# Designing a minibinder against bacterial ribonuclease P protein

A single glutamate stood out at this site on the bacterial ribonuclease P protein component, lying in a loop on a surface otherwise rich in lysines, arginines and hydrophobic side chains. The binder was a helical miniprotein of 73 residues. All structures and binding effects described here were computed, and would need confirming by experiment.

Target sequence: MLPFKNRLTRKKDHEQVQKLGNFVSLDNIAIKFMPNDLRDVRVGIVVGLKYSKKAVERNLVKRMIREIVQAELKNMEKGVDIVIMARKREEEKTRNINFKKNIQEALTRGQLLIKTKEKI

Starting binder: SEEEERQNRAMVVWYAMRAVNRMKDEGMSEDEAIREQRRTVEEPAAPERVRPYMTEESLRELFREARAKVAAQ

The predicted pose of the binder on its target:
């Protein structure tokens, strides 16, 4: 679903972002990010056992996040590597899976979205 | 660590390079761009690791570096 050039796939690159990246945390989403020497954005998505021990649930969430990221790609700043991590909060037992709002806000707080100038 | 600090500084330079490009495209002054960059660290969820480099004095130096890097591209 994400274009290959926009995927953060190498283990080394993933580890660098997770160890050294700047951090924004918001509700059920955390992001880490750092500059790269490319003219593209690359995105990795992590939904681990801490989120859910059920593989079906992890895969569902990973697909949802991937779709949200795909929709935002054209609005994302270039030259940065980003790892998006899903987090489960205790108060979110059965209700809101509002990843879209939280991802958009986290990207905004990290200044990772291209600011659109109002057209007049 | 020294590596972490170098990376934190590089992130602020990256932000400054984006701002330099917008200054050119939108006619924004450097003072306005610095003020805007500093406003982002006042937010509760702002990236904590960049705060030491987001002072007005530091940003003036980092914008000088960012302009040089943009011009070299």
């Amino acid at each position: 679903m994400l274009p290959f050039k926009n995927r953060l796939t190498r283990k080394k690159d993933h580890e660098q972002v997770q160890k050294l990246g700047n951090f924004v945390s918001l509700d059920n989403i955390a992001i880490k990010f750092m500059p790269n020497d490319l003219r593209d954005v690359r995105v990795g998505i992590v939904v681990g056992l801490k989120y859910s021990k059920k593989a079906v649930e992890r895969n569902l969430v990973k697909r949802m996040i991937r779709e949200i990221v795909q929709a935002e790609l054209k609005n994302m700043e270039k030259g940065v590597d980003i790892v998006i991590m899903a987090r489960k909060r205790e108060e979110e037992k059965t209700r809101n899976i509002n990843f879209k709002k939280n991802i958009q806000e986290a990207l905004t707080r990290g200044q990772l979205l291209i600011k659109t100038k109002e057209k007049i | 660590s020294e590596e972490e600090e170098r990376q934190n500084r590089a992130m602020v330079v990256w932000y400054a390079m984006r701002a330099v490009n917008r200054m050119k495209d939108e006619g924004m002054s450097e003072d306005e761009a610095i003020r805007e960059q500093r406003r982002t660290v006042e937010e509760p969820a702002a990236p904590e690791r960049v705060r030491p480099y987001m002072t007005e004095e530091s940003l003036r130096e980092l914008f000088r570096e960012a302009r040089a890097k943009v011009a070299a591209q």

That glutamate was the target's E77, and the binder's first helix ran past it. Binder W14 packed against target P35, E77, V80 and L112 and hydrogen-bonded to the backbone of K78 and G79. Binder M11 lay on target N22, F33, M34 and P35, while Q7 met L20 and M34. Each design was built on the best one so far, the baseline, and compared with it.

## 1. T40→R

With T40→R, in the binder's second helix, the design ranked lower. The threonine had only grazed target Q111, and the arginine variant could not be placed on the target with confidence. A long, positive side chain may have been awkward beside this basic surface.

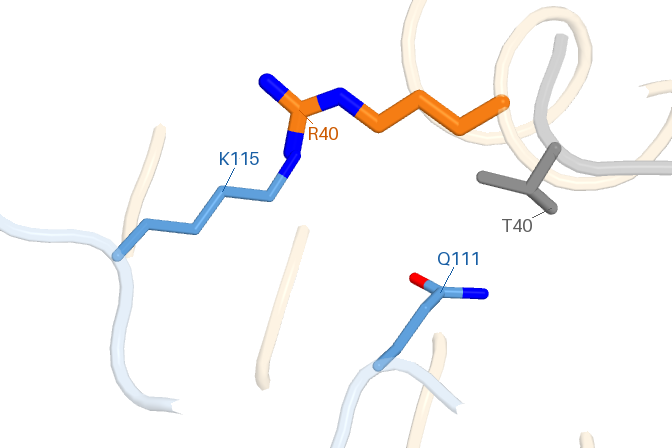
T40→R near target Q111 and K115, with the variant laid onto the earlier pose, the old side chain in gray, the new one in orange and target residues in blue. Dashes in these pictures mark polar contacts in a single prediction; some don't hold up in repeat predictions, and the text doesn't count them.

## 2. Y15→S

Predicted binding was weaker after Y15→S in the first helix. The tyrosine had packed on target Q111 and hydrogen-bonded to the backbone of G110. Serine kept a hydroxyl but probably lacked the reach for either job, and no reliable binding mode emerged.

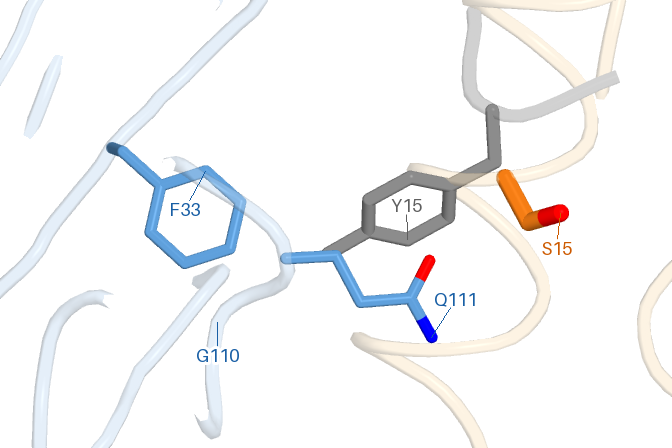
Y15→S with target F33, G110 and Q111.

## 3. E26→Y

The change E26→Y, at the end of the first helix, was expected to enhance affinity greatly. The glutamate had made no lasting contact, whereas the tyrosine brushed target I114 and K115. Binder R22 also gained a hydrogen bond to the target's I114 backbone, and binder Q37 one to Q111. So light a touch hardly explained the size of the gain, though the ring may have helped its neighbours settle. This design became the baseline.

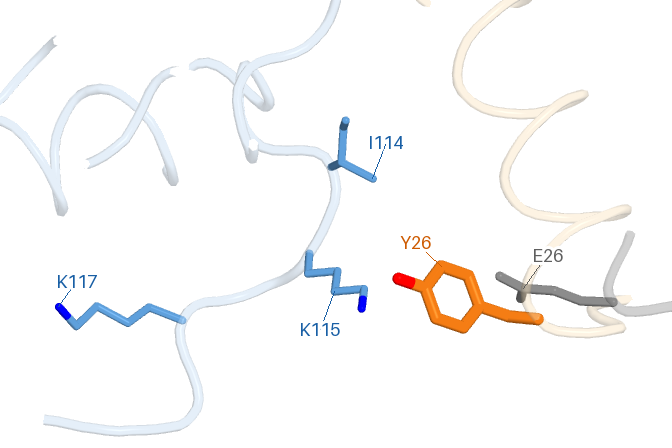
E26→Y with target I114, K115 and K117.

## 4. W14→F, R18→M and R39→G

Together, W14→F, R18→M and R39→G in the binder ranked worse. Phenylalanine stayed in the tryptophan's pocket but lost target P35 and, having no ring NH, the backbone hydrogen bonds to K78 and G79. Methionine still packed on target E77 and Q111, without the arginine's salt bridge to E77 or its bonds to the backbone of Q111 and L113. Glycine gave up a faint contact with Q111, and binder R22 let go of I114. The cost could not be assigned to any one change.

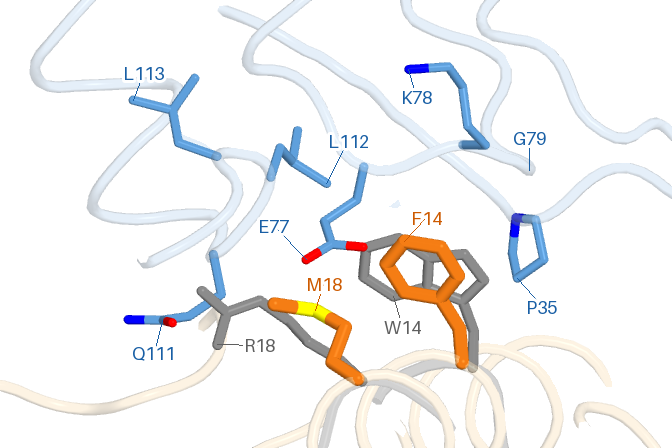
W14→F and R18→M with target P35, E77, K78, G79, Q111, L112 and L113.

## 5. Q7→R, Y26→R and Q37→I

The design carrying Q7→R, Y26→R and Q37→I was expected to be a much weaker binder. In the baseline, Q7 had packed on target L20 and M34, Y26 had skimmed I114 and K115, and Q37 had hydrogen-bonded to Q111. The variant had no dependable docking position. Added positive charge near target lysines and the loss of a polar partner for Q111 were both plausible causes.

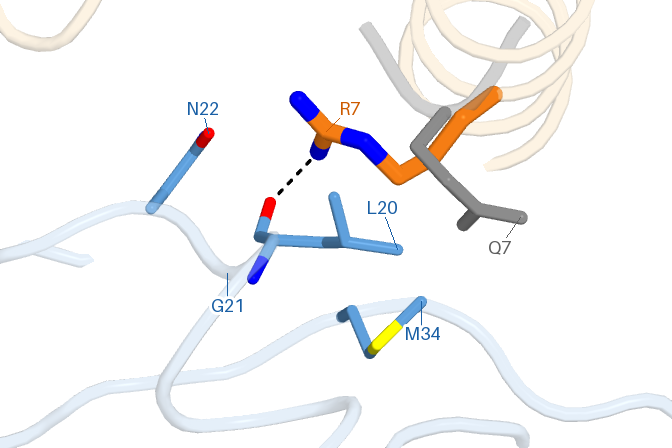
Q7→R with target L20, G21, N22 and M34.

## 6. R18→N

On its own, R18→N ranked far lower. This first-helix arginine had bridged two target loops, pairing with E77 on one and bonding to the Q111 and L113 backbone on the other. With the shorter, neutral asparagine the complex was no longer modelled with confidence, suggesting that this particular baseline leaned on that bridge.

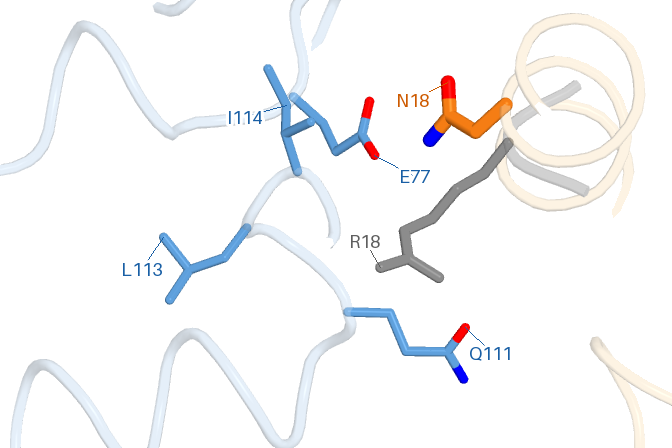
R18→N with target E77, Q111, L113 and I114.

## 7. R18→A, A46→K and Q73→Y

Combining R18→A, A46→K and Q73→Y was expected to reduce affinity sharply. Alanine could supply none of R18's polar bonds. A46, in a binder loop, had made no regular contact, while the terminal Q73 had packed on the target's R39 and bonded to it through its own backbone. The variant's placement was uncertain. Given design 6, losing the arginine might have sufficed, but the other changes were not separated from it.

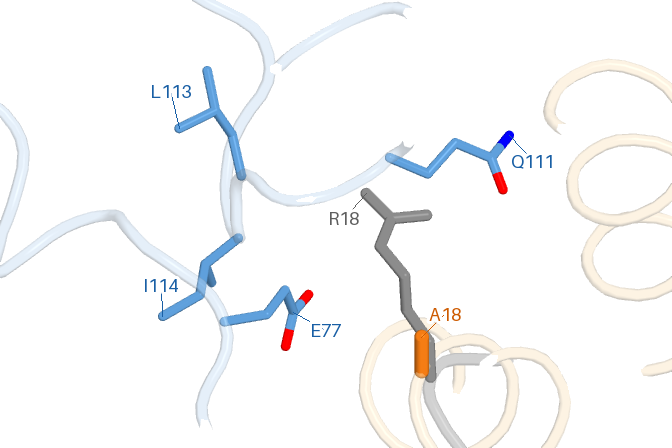
R18→A laid onto the earlier pose, with target E77, Q111, L113 and I114.

## 8. T40→R

Made this time in the Y26 baseline, T40→R ranked far worse. Here the threonine had hydrogen-bonded to target Q111, and the arginine merely packed against it. Binder Y15 gained packing on G110, but R18 lost its hold on Q111 and the L113 backbone. The bulky newcomer appeared to disturb its neighbour's contacts, consistent with the poor showing in design 1.

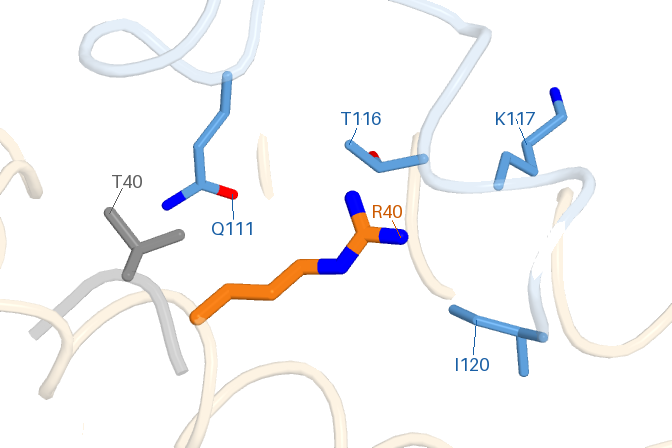
T40→R with target Q111, T116, K117 and I120, the old binder laid onto the new pose.

## 9. R18→W

Predicted binding became much weaker with R18→W. No trustworthy model of the complex remained to replace the arginine's links to target E77, Q111 and L113. Tryptophan offered plenty of surface, but a rigid, uncharged ring presumably could not reproduce the polar bonds this baseline used.

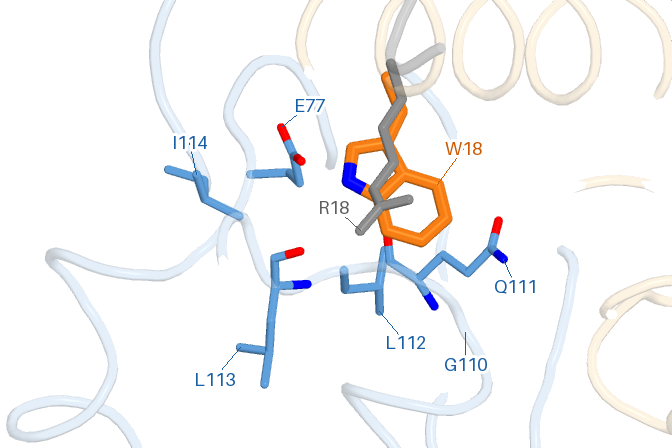
R18→W laid onto the earlier pose, with target E77, G110, Q111, L112, L113 and I114.

## 10. M28→I

The design with M28→I, in the loop after the binder's first helix, ranked lower. Neither side chain engaged the target consistently, although binder R22 lost its hydrogen bond to the I114 backbone. The contacts gave no clear explanation, and a branched residue may simply have shifted the loop.

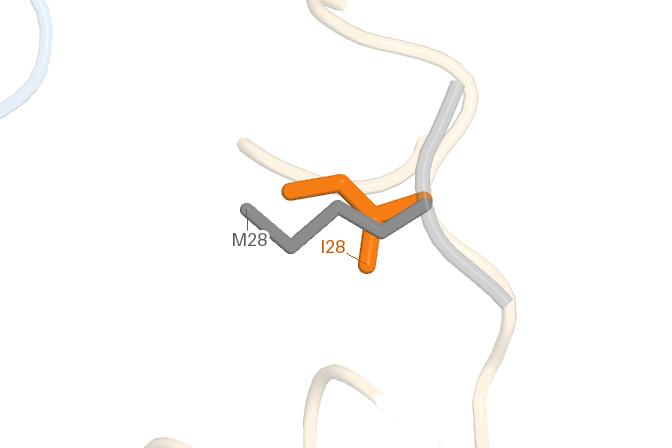
M28→I with the old binder laid onto the new pose and no target residue close enough to be drawn.

## 11. R49→K

Predicted binding was essentially unchanged by R49→K in the third helix. The arginine had packed on target L20 and bonded to the backbone of K19, L20 and G21. Lysine kept the bonds to L20 and G21, so either positive donor seemed adequate. Binder R22 again lost its bond to I114, which made that loss a doubtful explanation for design 10. The baseline kept R49.

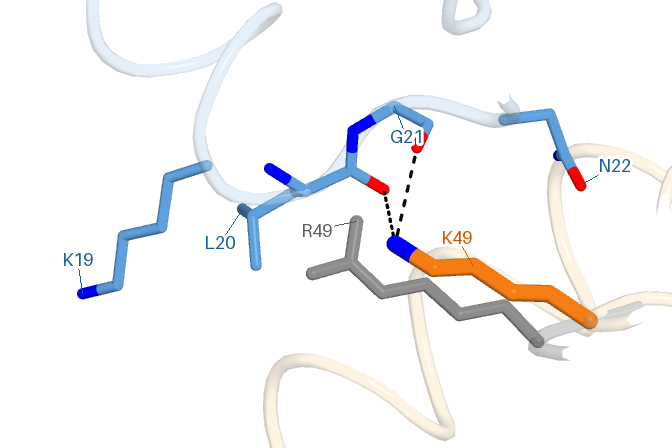
R49→K with target K19, L20, G21 and N22.

## 12. E3→N

Near the start of the first helix, E3→N was expected to reduce affinity substantially. The glutamate had packed on target L20, and the variant found no well-defined position on the target. Asparagine has less nonpolar surface to offer a leucine and is a poorer helix former, either of which could have mattered.

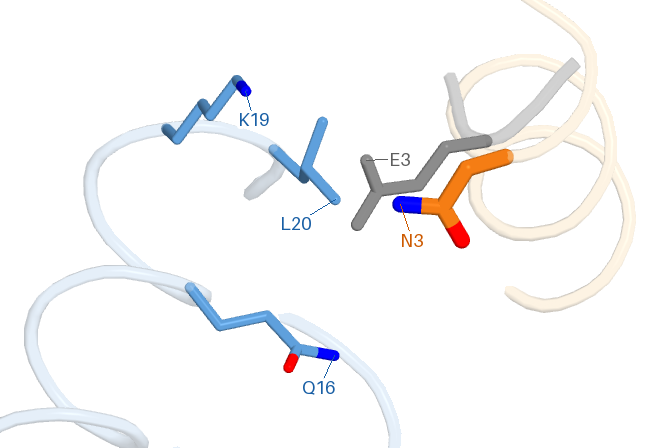
E3→N with target Q16, K19 and L20.

## 13. E3→L, E4→Q and R18→N

The combination of E3→L, E4→Q and R18→N ranked higher. Leucine kept the packing on target L20, now with a fully hydrophobic side chain. Where E4 had scarcely reached L20, glutamine packed on it and bonded to its backbone. N18 retained only packing on target E77, but binder R22 took over the salt bridge and also packed on I120, giving up its bond to the I114 backbone. Binder W14 added packing on G79, while Q37 lost its bond to Q111 and R49 its packing on L20.

Since R18→N alone had fared so badly in design 6, the changes at positions 3 and 4 probably compensated for it, though their shares were unknown. All three were carried into the new baseline.

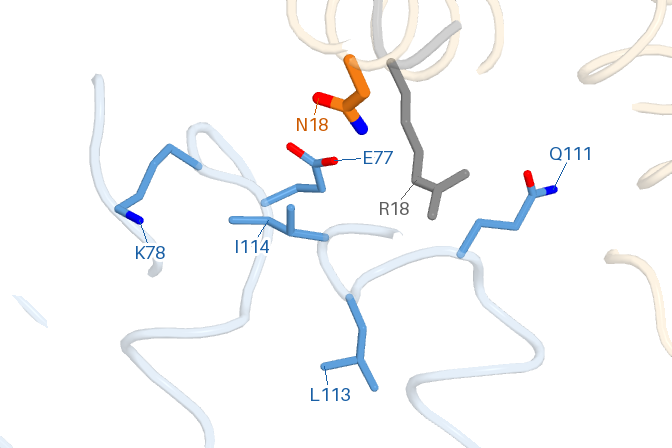
R18→N with target E77, K78, Q111, L113 and I114.

## 14. N18→Q, Y26→E and R67→E

With N18→Q, Y26→E and R67→E, the design was expected to be a weaker binder. By now Y26 had been lying on target T116, K117 and I120 and bonding to the K115 backbone, and glutamate kept none of this. Q18 added a bond to the target's Q111 backbone and binder A45 gained contact with F23, but R22 lost its salt bridge, and both R22 and M28 left I120. Position 67, in the fourth helix, stayed clear of the target. Design 3 made the missing tyrosine the likeliest cause.

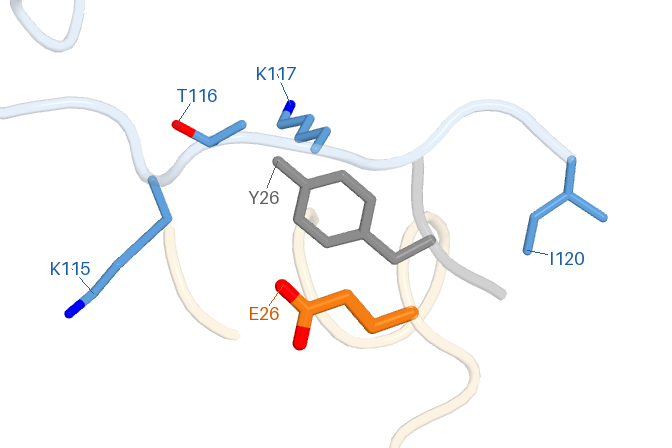
Y26→E with target K115, T116, K117 and I120.

## 15. N18→K, T40→V and Q73→M

Taken together, N18→K, T40→V and Q73→M ranked worse. Lysine formed a salt bridge with target E77 and bonded to the K78 backbone, but binder R22 lost its own bridge to E77, so one pairing apparently just replaced another. Valine, with no hydroxyl, packed on target Q111 where threonine had hydrogen-bonded. M73 kept the backbone bond to target R39 without the packing, and binder E36 came off I120. No single change could be blamed.

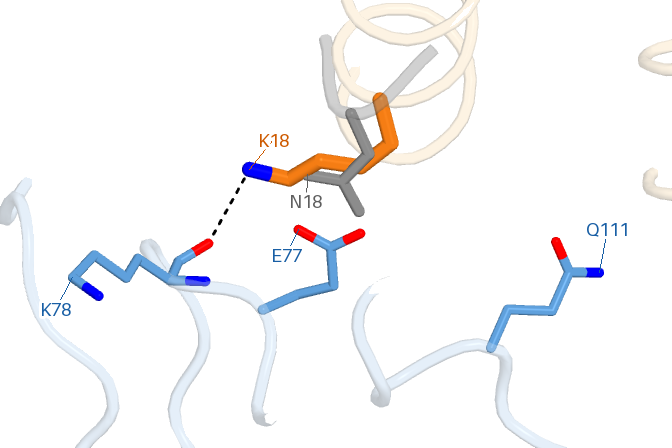
N18→K with target E77, K78 and Q111.

## 16. P44→V

Predicted binding was much stronger with P44→V in the second helix. The proline had made no persistent contact, whereas valine packed on target G110 and Q111, and neighbouring binder E43 gained a hydrogen bond to Q111. Valine probably fitted well over the glycine, and restoring a backbone NH may have let the helix adjust. The gain came despite binder R49 losing its bond to G21 and binder R39 approaching the like-charged target K115. This design became the baseline.

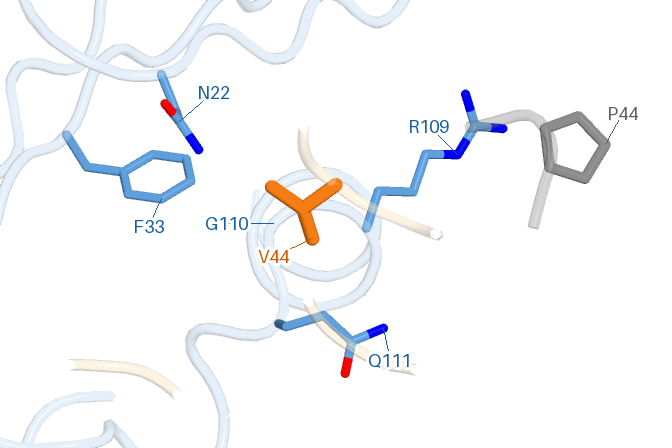
P44→V with target N22, F33, R109, G110 and Q111, the old binder laid onto the new pose.

## 17. R39→I

The binder change R39→I ranked lower. Isoleucine removed the arginine's like-charge approach to target K115 but made no stable contact itself. Binder R22 moved from I114 to K115, bringing positive charge back beside it, and binder E36 lost its salt bridge to K115 and its packing on I120. R49 regained its bond to G21. The arginine may have helped organise its neighbours despite the apparent repulsion.

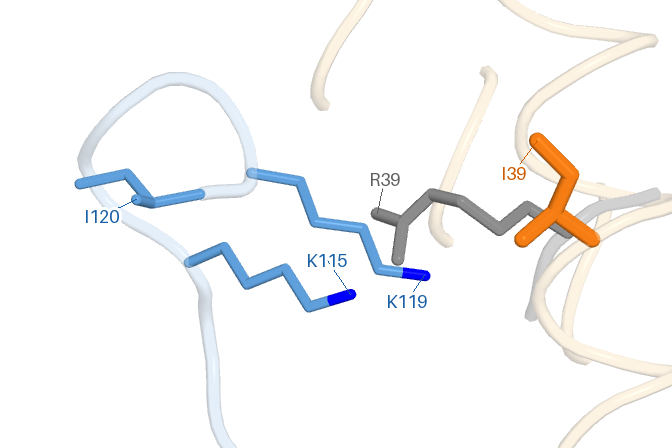
Binder R39→I with target K115, K119 and I120.

## The resulting complex

Design 16 was the best overall, carrying E3→L, E4→Q, R18→N, E26→Y and P44→V. It ranked far higher than the starting binder, and its interface was predicted with confidence.

Final binder: SELQERQNRAMVVWYAMNAVNRMKDYGMSEDEAIREQRRTVEEVAAPERVRPYMTEESLRELFREARAKVAAQ

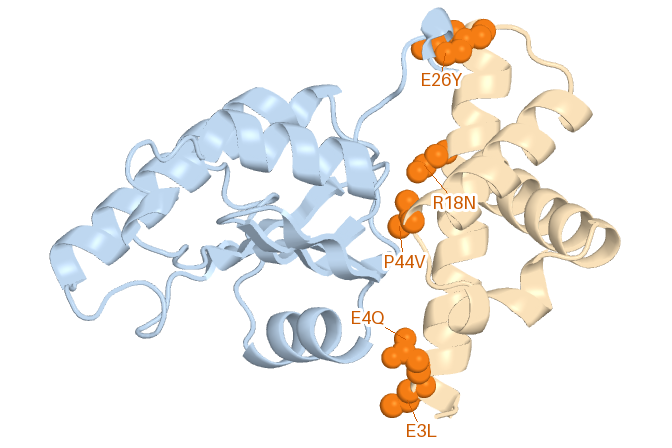
The whole final complex, with the target in pale blue, the binder in pale orange and the side chains that differ from the start as orange spheres.

## What this target wants

The predictions favored a first helix that covered the target's hydrophobic surface, with binder L3, Q4 and Q7 around L20, M11 over F33 to P35, and W14 beside V80 and L112. Large aromatics that could also bond to the target backbone suited positions 14, 15 and 26, although W14 was only changed in combination and M11 never was. Target E77 paired with a positive side chain from position 18 or 22, and either arginine or lysine served at 49. On the second helix, the models preferred a small polar threonine at 40 and a compact hydrophobic valine at 44, with E43 bonding to target Q111 and E36 pairing with K115.

The predictions argued against arginine at 40, serine at 15, asparagine at 3 and glutamate at 26. They also disfavored removing R18 without compensating changes, and swapping binder M28 or R39 for isoleucine, even when those residues seemed to offer the target little.